Side-chain swaps in a minibinder against a calcineurin-like phosphoesterase

The target was a calcineurin-like phosphoesterase domain-containing protein from Bacillota, possibly one domain of it: MIFAIGDLHFDNTGEKPMDIFGENWINHEGKIIDSWKSIIKEDDLVLLAGDTSWALKLEDAYEDLLKIDELPGEKIIIKGNHDYWWNSLRKLNNLELETIKFLQNNSFIYNNIGIVGTRGWSAIDSNIADEKDYKVFNRELNRLRLSLDSLKEDVEKILAILHYPPFNPDLSSNEFIDIMKEYNVDICIYGHLHSGGHKYAVEGIVEGINIHCISSDYIDFVPKKIL

The starting binder had 82 residues: MSRFKDDNLDDDGLSYEEQYERNKRKLRRNPKGKKILAELMAAIDEKKASDDEEFIAVMGLLDYVFGDTEEELRKAVRRVRR

At the site, binder helix 3 lay against a target surface bearing Pro17, Phe21, Trp54, Leu56 and Tyr84, while helix 4 rested on target Ile20. The binder's opening loop and helix 1 met a charged target patch that included Asp130, Lys132, Asp133 and Arg139.

All structures and effects on binding were computed, and none was tested by experiment. Each mutant carried one or two swaps in the best binder so far, called the template.

The first mutant combined Gln19Glu and Arg79Ile. Gln19 grazed target Tyr84, while Arg79 lay against target Ile20 and hydrogen-bonded to its backbone. This variant was predicted to bind far worse than the start. It could not be placed confidently on the target. Isoleucine's side chain cannot donate a hydrogen bond, a plausible cost, although either swap could have been responsible.

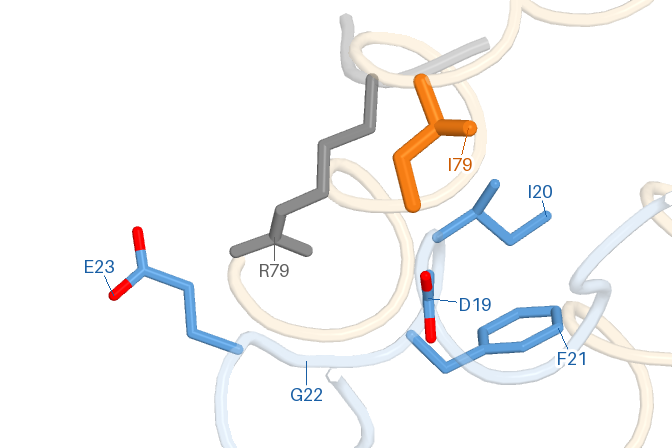
Arg79Ile laid onto the template's pose near target Ile20 and Phe21, with the old side chain gray, the new one orange and target residues blue. These views use one predicted model apiece and draw its polar contacts as dashes; some don't hold up in repeat predictions, and the text doesn't count them.

Ile56Phe changed a helix 3 residue that touched target Pro17 and Trp54. The modeled interface was better than the template's. Phe56 kept both partners and added target Lys16, Met18, Ile20 and Phe21, suggesting that the ring filled a largely nonpolar hollow that isoleucine had only partly occupied. This mutant became the template.

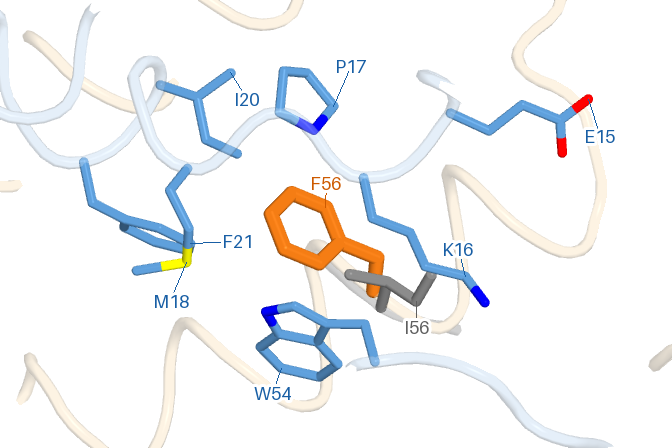
Ile56Phe among target Pro17, Met18, Ile20, Phe21 and Trp54.

Asp6Ser came with Tyr16Leu. Asp6, in the opening loop, touched target Lys57; Tyr16, in helix 1, packed against target Leu56 and Tyr84 and hydrogen-bonded to their backbones. Predicted binding improved, and both swaps were kept. Leu16 preserved the packing, Ser6 touched target Leu56 and bonded to its backbone, and binder Asp10 and Asp12 gained salt bridges to target Lys132. The loop may have settled more favorably, though neither swap could be credited alone.

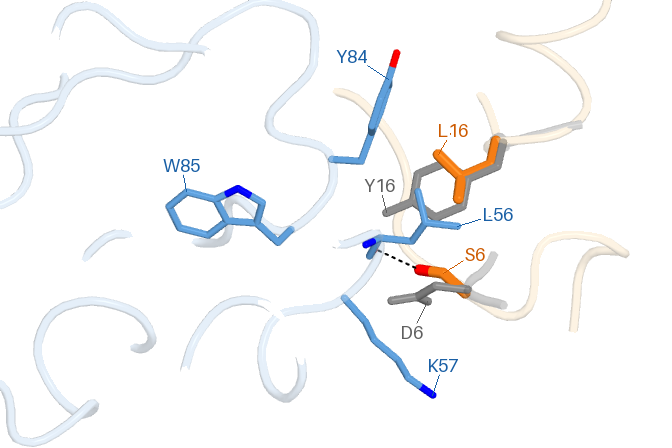
Tyr16Leu and Asp6Ser beside target Leu56, Lys57 and Tyr84.

Asp52Tyr and Tyr64Ile both altered helix 3. Asp52 sat near the like-charged target Glu15, while Tyr64 touched target Phe21, His194 and Ser195 and hydrogen-bonded to Trp25. The variant was predicted to bind worse. Tyr52 met target Glu15 and Leu56, Ile64 reached only target Ile20 and Phe21, and binder Ser6 lost its contacts. Giving up the reach of Tyr64 may have outweighed the new packing.

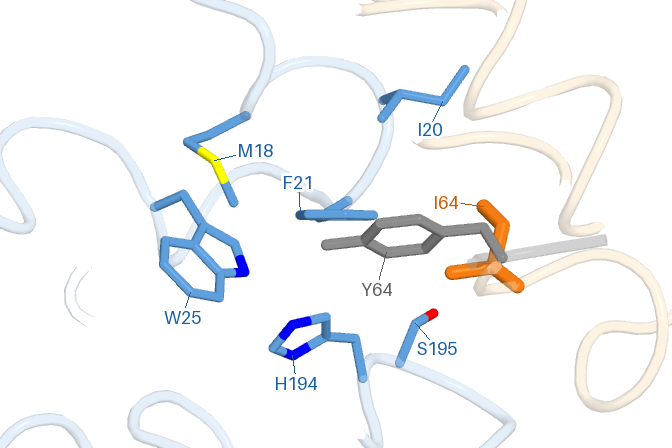
Tyr64Ile with target Ile20, Phe21, Trp25, His194 and Ser195.

Glu53Asn removed a charge from helix 3, at a residue that only brushed target Glu15. The computed interface was far worse than the template's. Asn53 lightly touched target Glu15 and Lys16, and polar contacts were even gained elsewhere, so the contacts did not explain the decline.

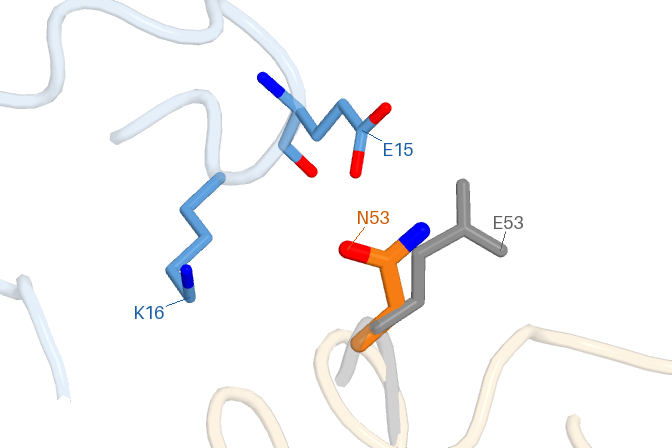
Glu53Asn near target Glu15 and Lys16.

Asn8Ser was paired with Tyr64Lys. The loop residue Asn8 bonded to the backbones of target Leu56 and Tyr84, and Tyr64 spanned target Phe21, Trp25, His194 and Ser195. Modeled binding worsened. Ser8 lost both hydrogen bonds, while Lys64 touched target Phe21 and bonded to Ser195 but missed the other two partners. Serine's shorter reach, the missing ring or both could have been the cause.

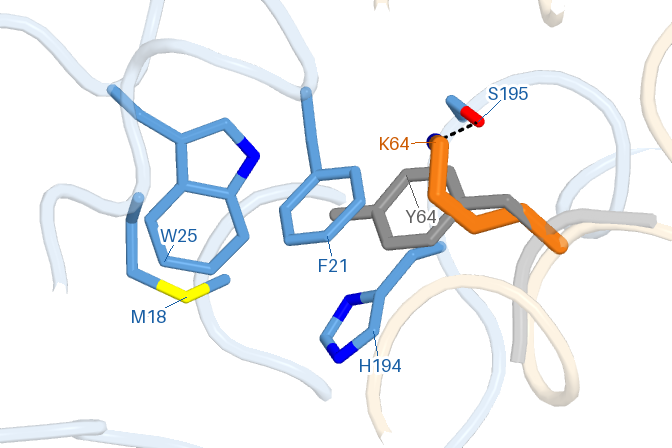
Tyr64Lys with target Phe21, Trp25, His194 and Ser195.

Phe4Leu and Arg82Leu lay at opposite ends of the binder. Phe4 grazed target Leu56, and Arg82 had no lasting partner on the target. This mutant was expected to bind far worse. Neither leucine engaged the target, and binder Asp10 and Asp12 lost their bridges to target Lys132, which suggested an indirect disturbance of the opening loop.

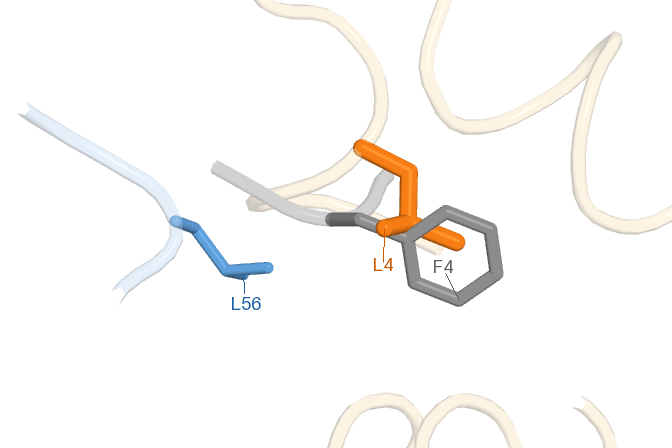
Phe4Leu near target Leu56.

Tyr64Glu, made alone, replaced the ring that met target Phe21, Trp25, His194 and Ser195. The predicted interface was far poorer than the template's. Glu64 merely brushed target Phe21, and binder Phe56 lost target Met18, Ile20 and Phe21 while gaining Leu56. A carboxylate is costly to remove from water, so it probably suited this aromatic patch badly and unsettled the neighboring packing.

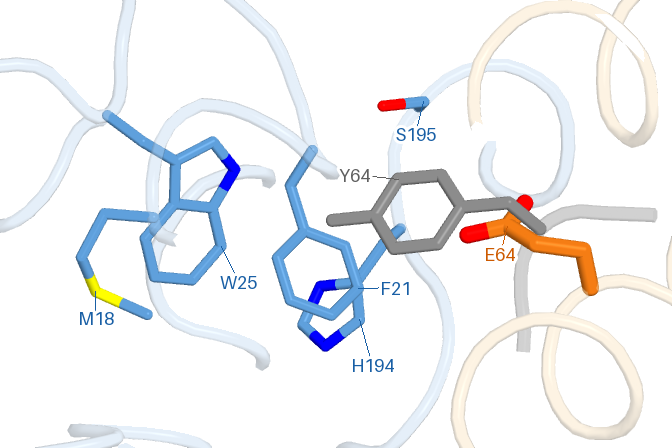
Tyr64Glu with target Met18, Phe21, Trp25 and His194.

Phe4Gly accompanied Glu72Met. Phe4 lightly touched target Leu56, while Glu72, in helix 4, made no stable contact with the target. Computed binding worsened greatly, and no reliable pose emerged. Glycine may have loosened the opening loop, consistent with the earlier loss of Phe4, but both tests involved a second swap.

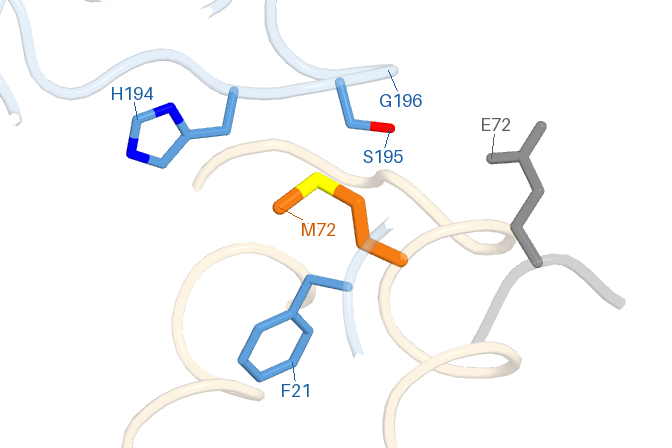
Glu72Met laid onto the template's pose near target Phe21, His194 and Ser195.

Leu61Gln changed a helix 3 residue that just reached target Phe21. The variant was predicted to bind far worse. Gln61 held no target contact, the binder shifted, and Phe56 lost target Pro17; both bridges to target Lys132 also disappeared. Leucine may have supported the binder's own helical packing, a job poorly suited to a polar amide.

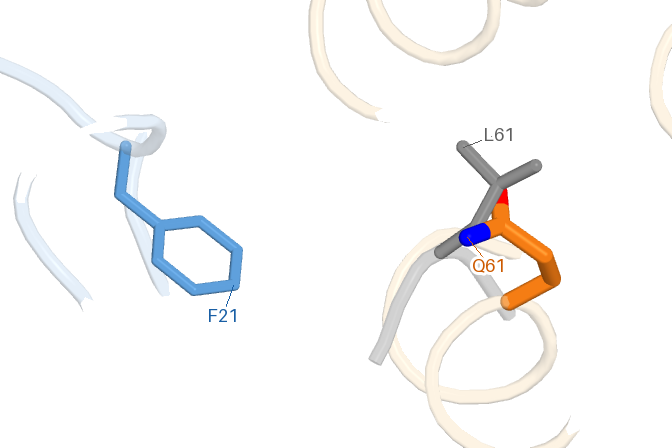
Leu61Gln near target Phe21.

Arg22Glu came with Tyr64His. Arg22, in helix 1, bridged to target Asp130 and Asp133 and leaned on Lys132, while Tyr64 occupied its aromatic patch. The modeled interface was about equal to that of the template, which was retained. Glu22 bridged to target Lys132, and His64 packed against target Phe21 and His194. Apparently the mixed charges offered a partner of either sign, and histidine preserved part of the ring's role.

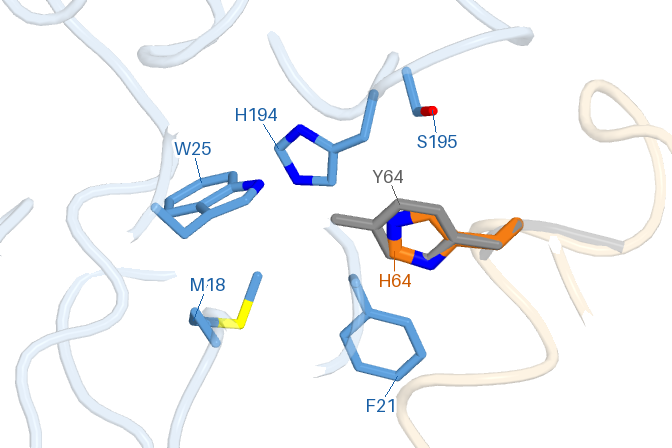
Tyr64His with target Phe21, Trp25 and His194.

Phe66Ile and Asp68Asn altered helix 3 and the following loop. Phe66 brushed target Tyr200, and Asp68 hydrogen-bonded to target Ser195 and the Gly196 backbone. Binding was predicted to worsen. Yet Ile66 packed against target Tyr200 and Asn68 kept both bonds, leaving no clear explanation in the contacts.

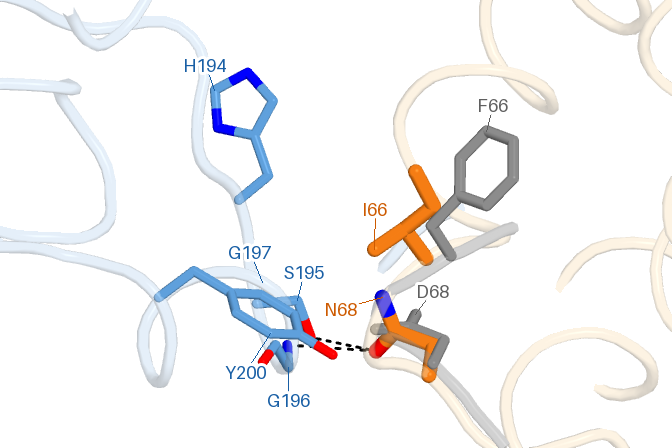
Asp68Asn and Phe66Ile beside target Ser195, Gly196 and Tyr200.

Ser6Arg was combined with Phe55Tyr. Ser6 touched target Leu56 and bonded to its backbone, while Phe55, in helix 3, covered target Leu56 and Tyr84. This variant was expected to bind far worse. Its placement was too uncertain for contacts to be read. A bulky charge in the loop or a buried hydroxyl might have disrupted the fit.

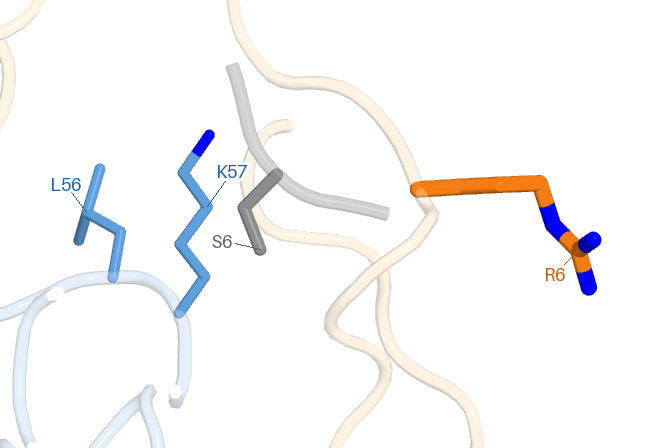
Ser6Arg laid onto the template's pose near target Leu56 and Lys57.

Phe66Glu came with Ala76Ile. Phe66 grazed target Tyr200, and Ala76, in helix 4, touched target Phe21. The computed interface was better than the template's, and both swaps were carried forward. Glu66 packed against target Tyr200 and Ile76 against target Phe21. The larger aliphatic side chain may have covered that ring more fully, but the two contributions were not separated.

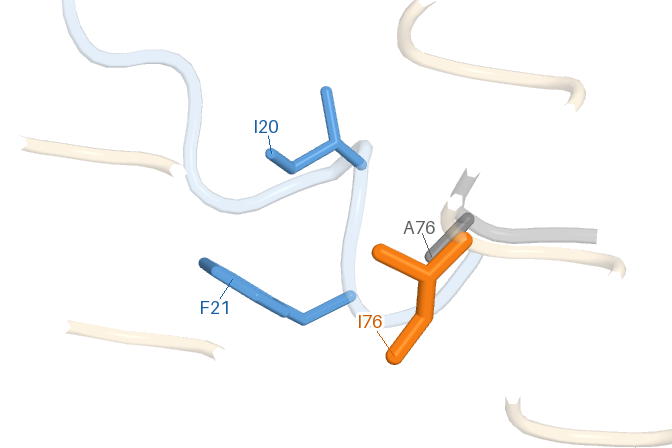
Ala76Ile beside target Ile20 and Phe21.

Ser6Met and Gly60Met enlarged two small residues. Ser6 bonded to the backbone of target Leu56, and Gly60, in helix 3, skimmed target Phe21, Trp54 and His82. Modeled binding worsened. Met60 reached target His9, Met18, Phe21 and Trp54, but Met6 disengaged and binder Met59 lost target Tyr84. The missing hydrogen bond, or crowding beneath the helix, may have outweighed the added contacts.

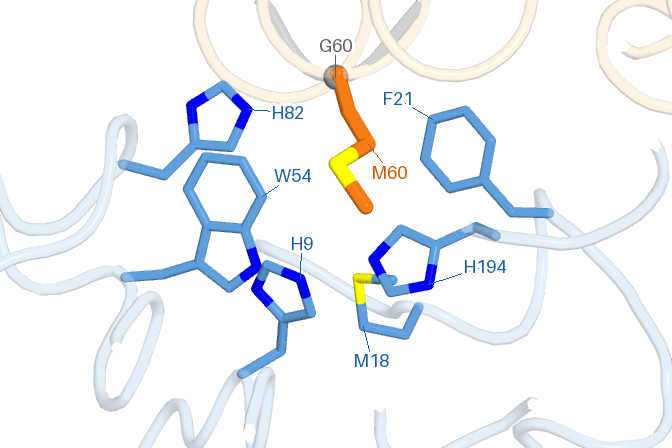
Gly60Met among target His9, Met18, Phe21 and Trp54.

Phe55Trp was paired with Ile76Met. Phe55 rested on target Leu56 and Tyr84, and Ile76 on target Phe21. The variant was predicted to bind about equally, so the template stayed. Both replacements kept those partners, and Met76 added target Ile20. These positions seemed to tolerate other large hydrophobic side chains.

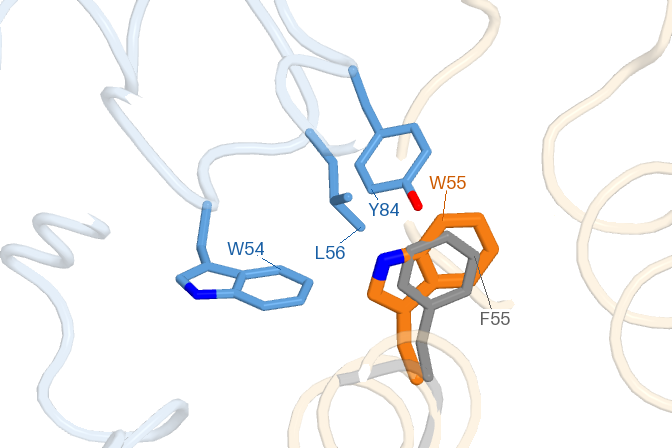
Phe55Trp beside target Trp54, Leu56 and Tyr84.

Glu18Gln and Arg28Glu changed helix 1 residues with no persistent target contacts. The predicted interface roughly matched the template's, and neither swap was kept. The new residues also stayed clear of the target, which probably explained why the altered charges mattered little.

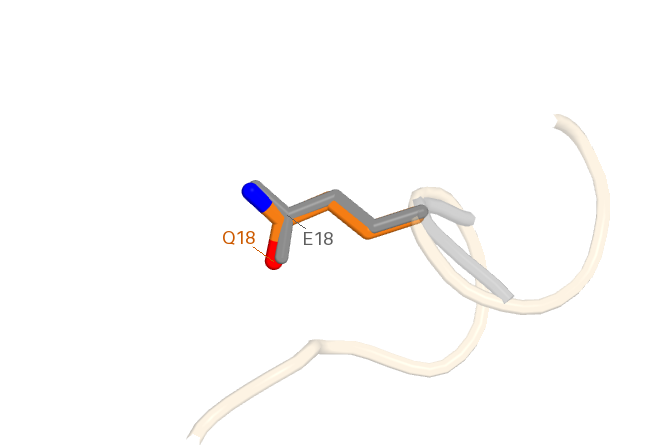
Glu18Gln, with no target residue close enough to draw.

Arg22Tyr came with Glu66Tyr. Arg22 bridged to target Asp130 and Asp133 and touched Lys132, while Glu66 lay against target Tyr200. Predicted binding held, leaving the template unchanged. Tyr22 hydrogen-bonded to target Asp130 and packed against it and Lys132, Tyr66 met target Ile128, and binder Arg29 gained a bridge to target Asp130. These contacts may have offset those lost.

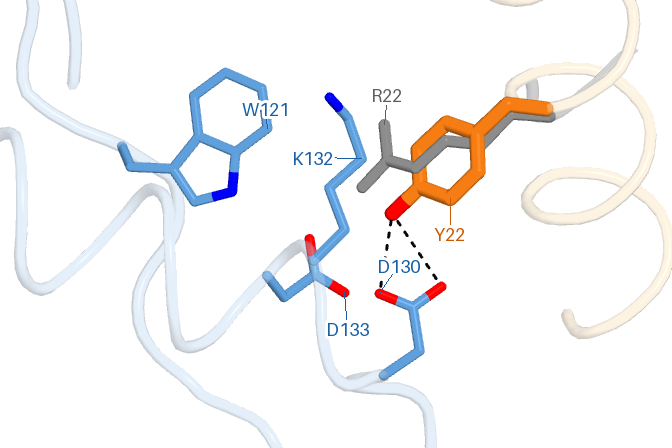
Arg22Tyr near target Asp130, Lys132 and Asp133.

The best design overall carried Asp6Ser, Tyr16Leu, Ile56Phe, Phe66Glu and Ala76Ile. Its interface was modeled with confidence, and it was predicted to bind far better than the start.

Its sequence was: MSRFKSDNLDDDGLSLEEQYERNKRKLRRNPKGKKILAELMAAIDEKKASDDEEFFAVMGLLDYVEGDTEEELRKIVRRVRR

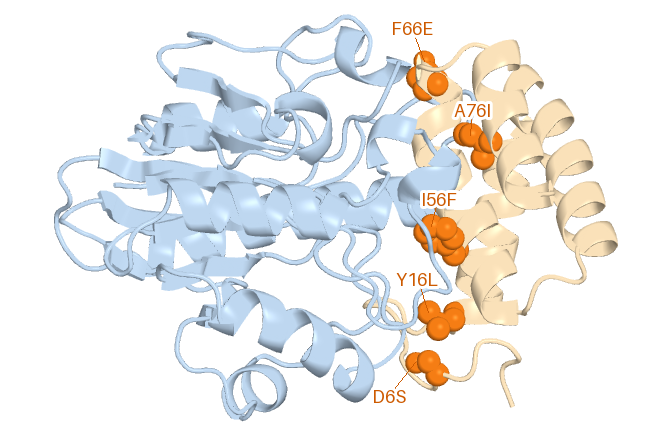
The final complex, with the target pale blue, the binder pale orange and side chains that differ from the start as orange spheres.

For this target, the predictions favored broad hydrophobic cover of its surface around Ile20 and Phe21. On the binder, that meant phenylalanine at 56, the only gain isolated by a single swap, together with a ring at 64 and isoleucine or methionine at 76. Binder Leu16, Met59 and phenylalanine or tryptophan at 55 covered the patch formed by target Leu56 and Tyr84, whose backbones bonded to binder Ser6 and Asn8.

Around this center, the favored design placed Asp10, Asp11 and Asp12 against the target's basic residues, and Arg22 and Lys26 against its acidic ones. Binder Asp68 and Arg79 supplied hydrogen bonds to the target backbone, while positions 22 and 66 accepted varied chemistry in paired swaps.

The predictions argued most directly against Glu53Asn, Leu61Gln and Tyr64Glu. With less certainty, since the swaps came in pairs, they also disfavored replacing binder Phe4, Asn8 or Arg79, or enlarging Ser6 or Gly60. They favored keeping binder Glu53 and Leu61 even where those side chains scarcely met the target.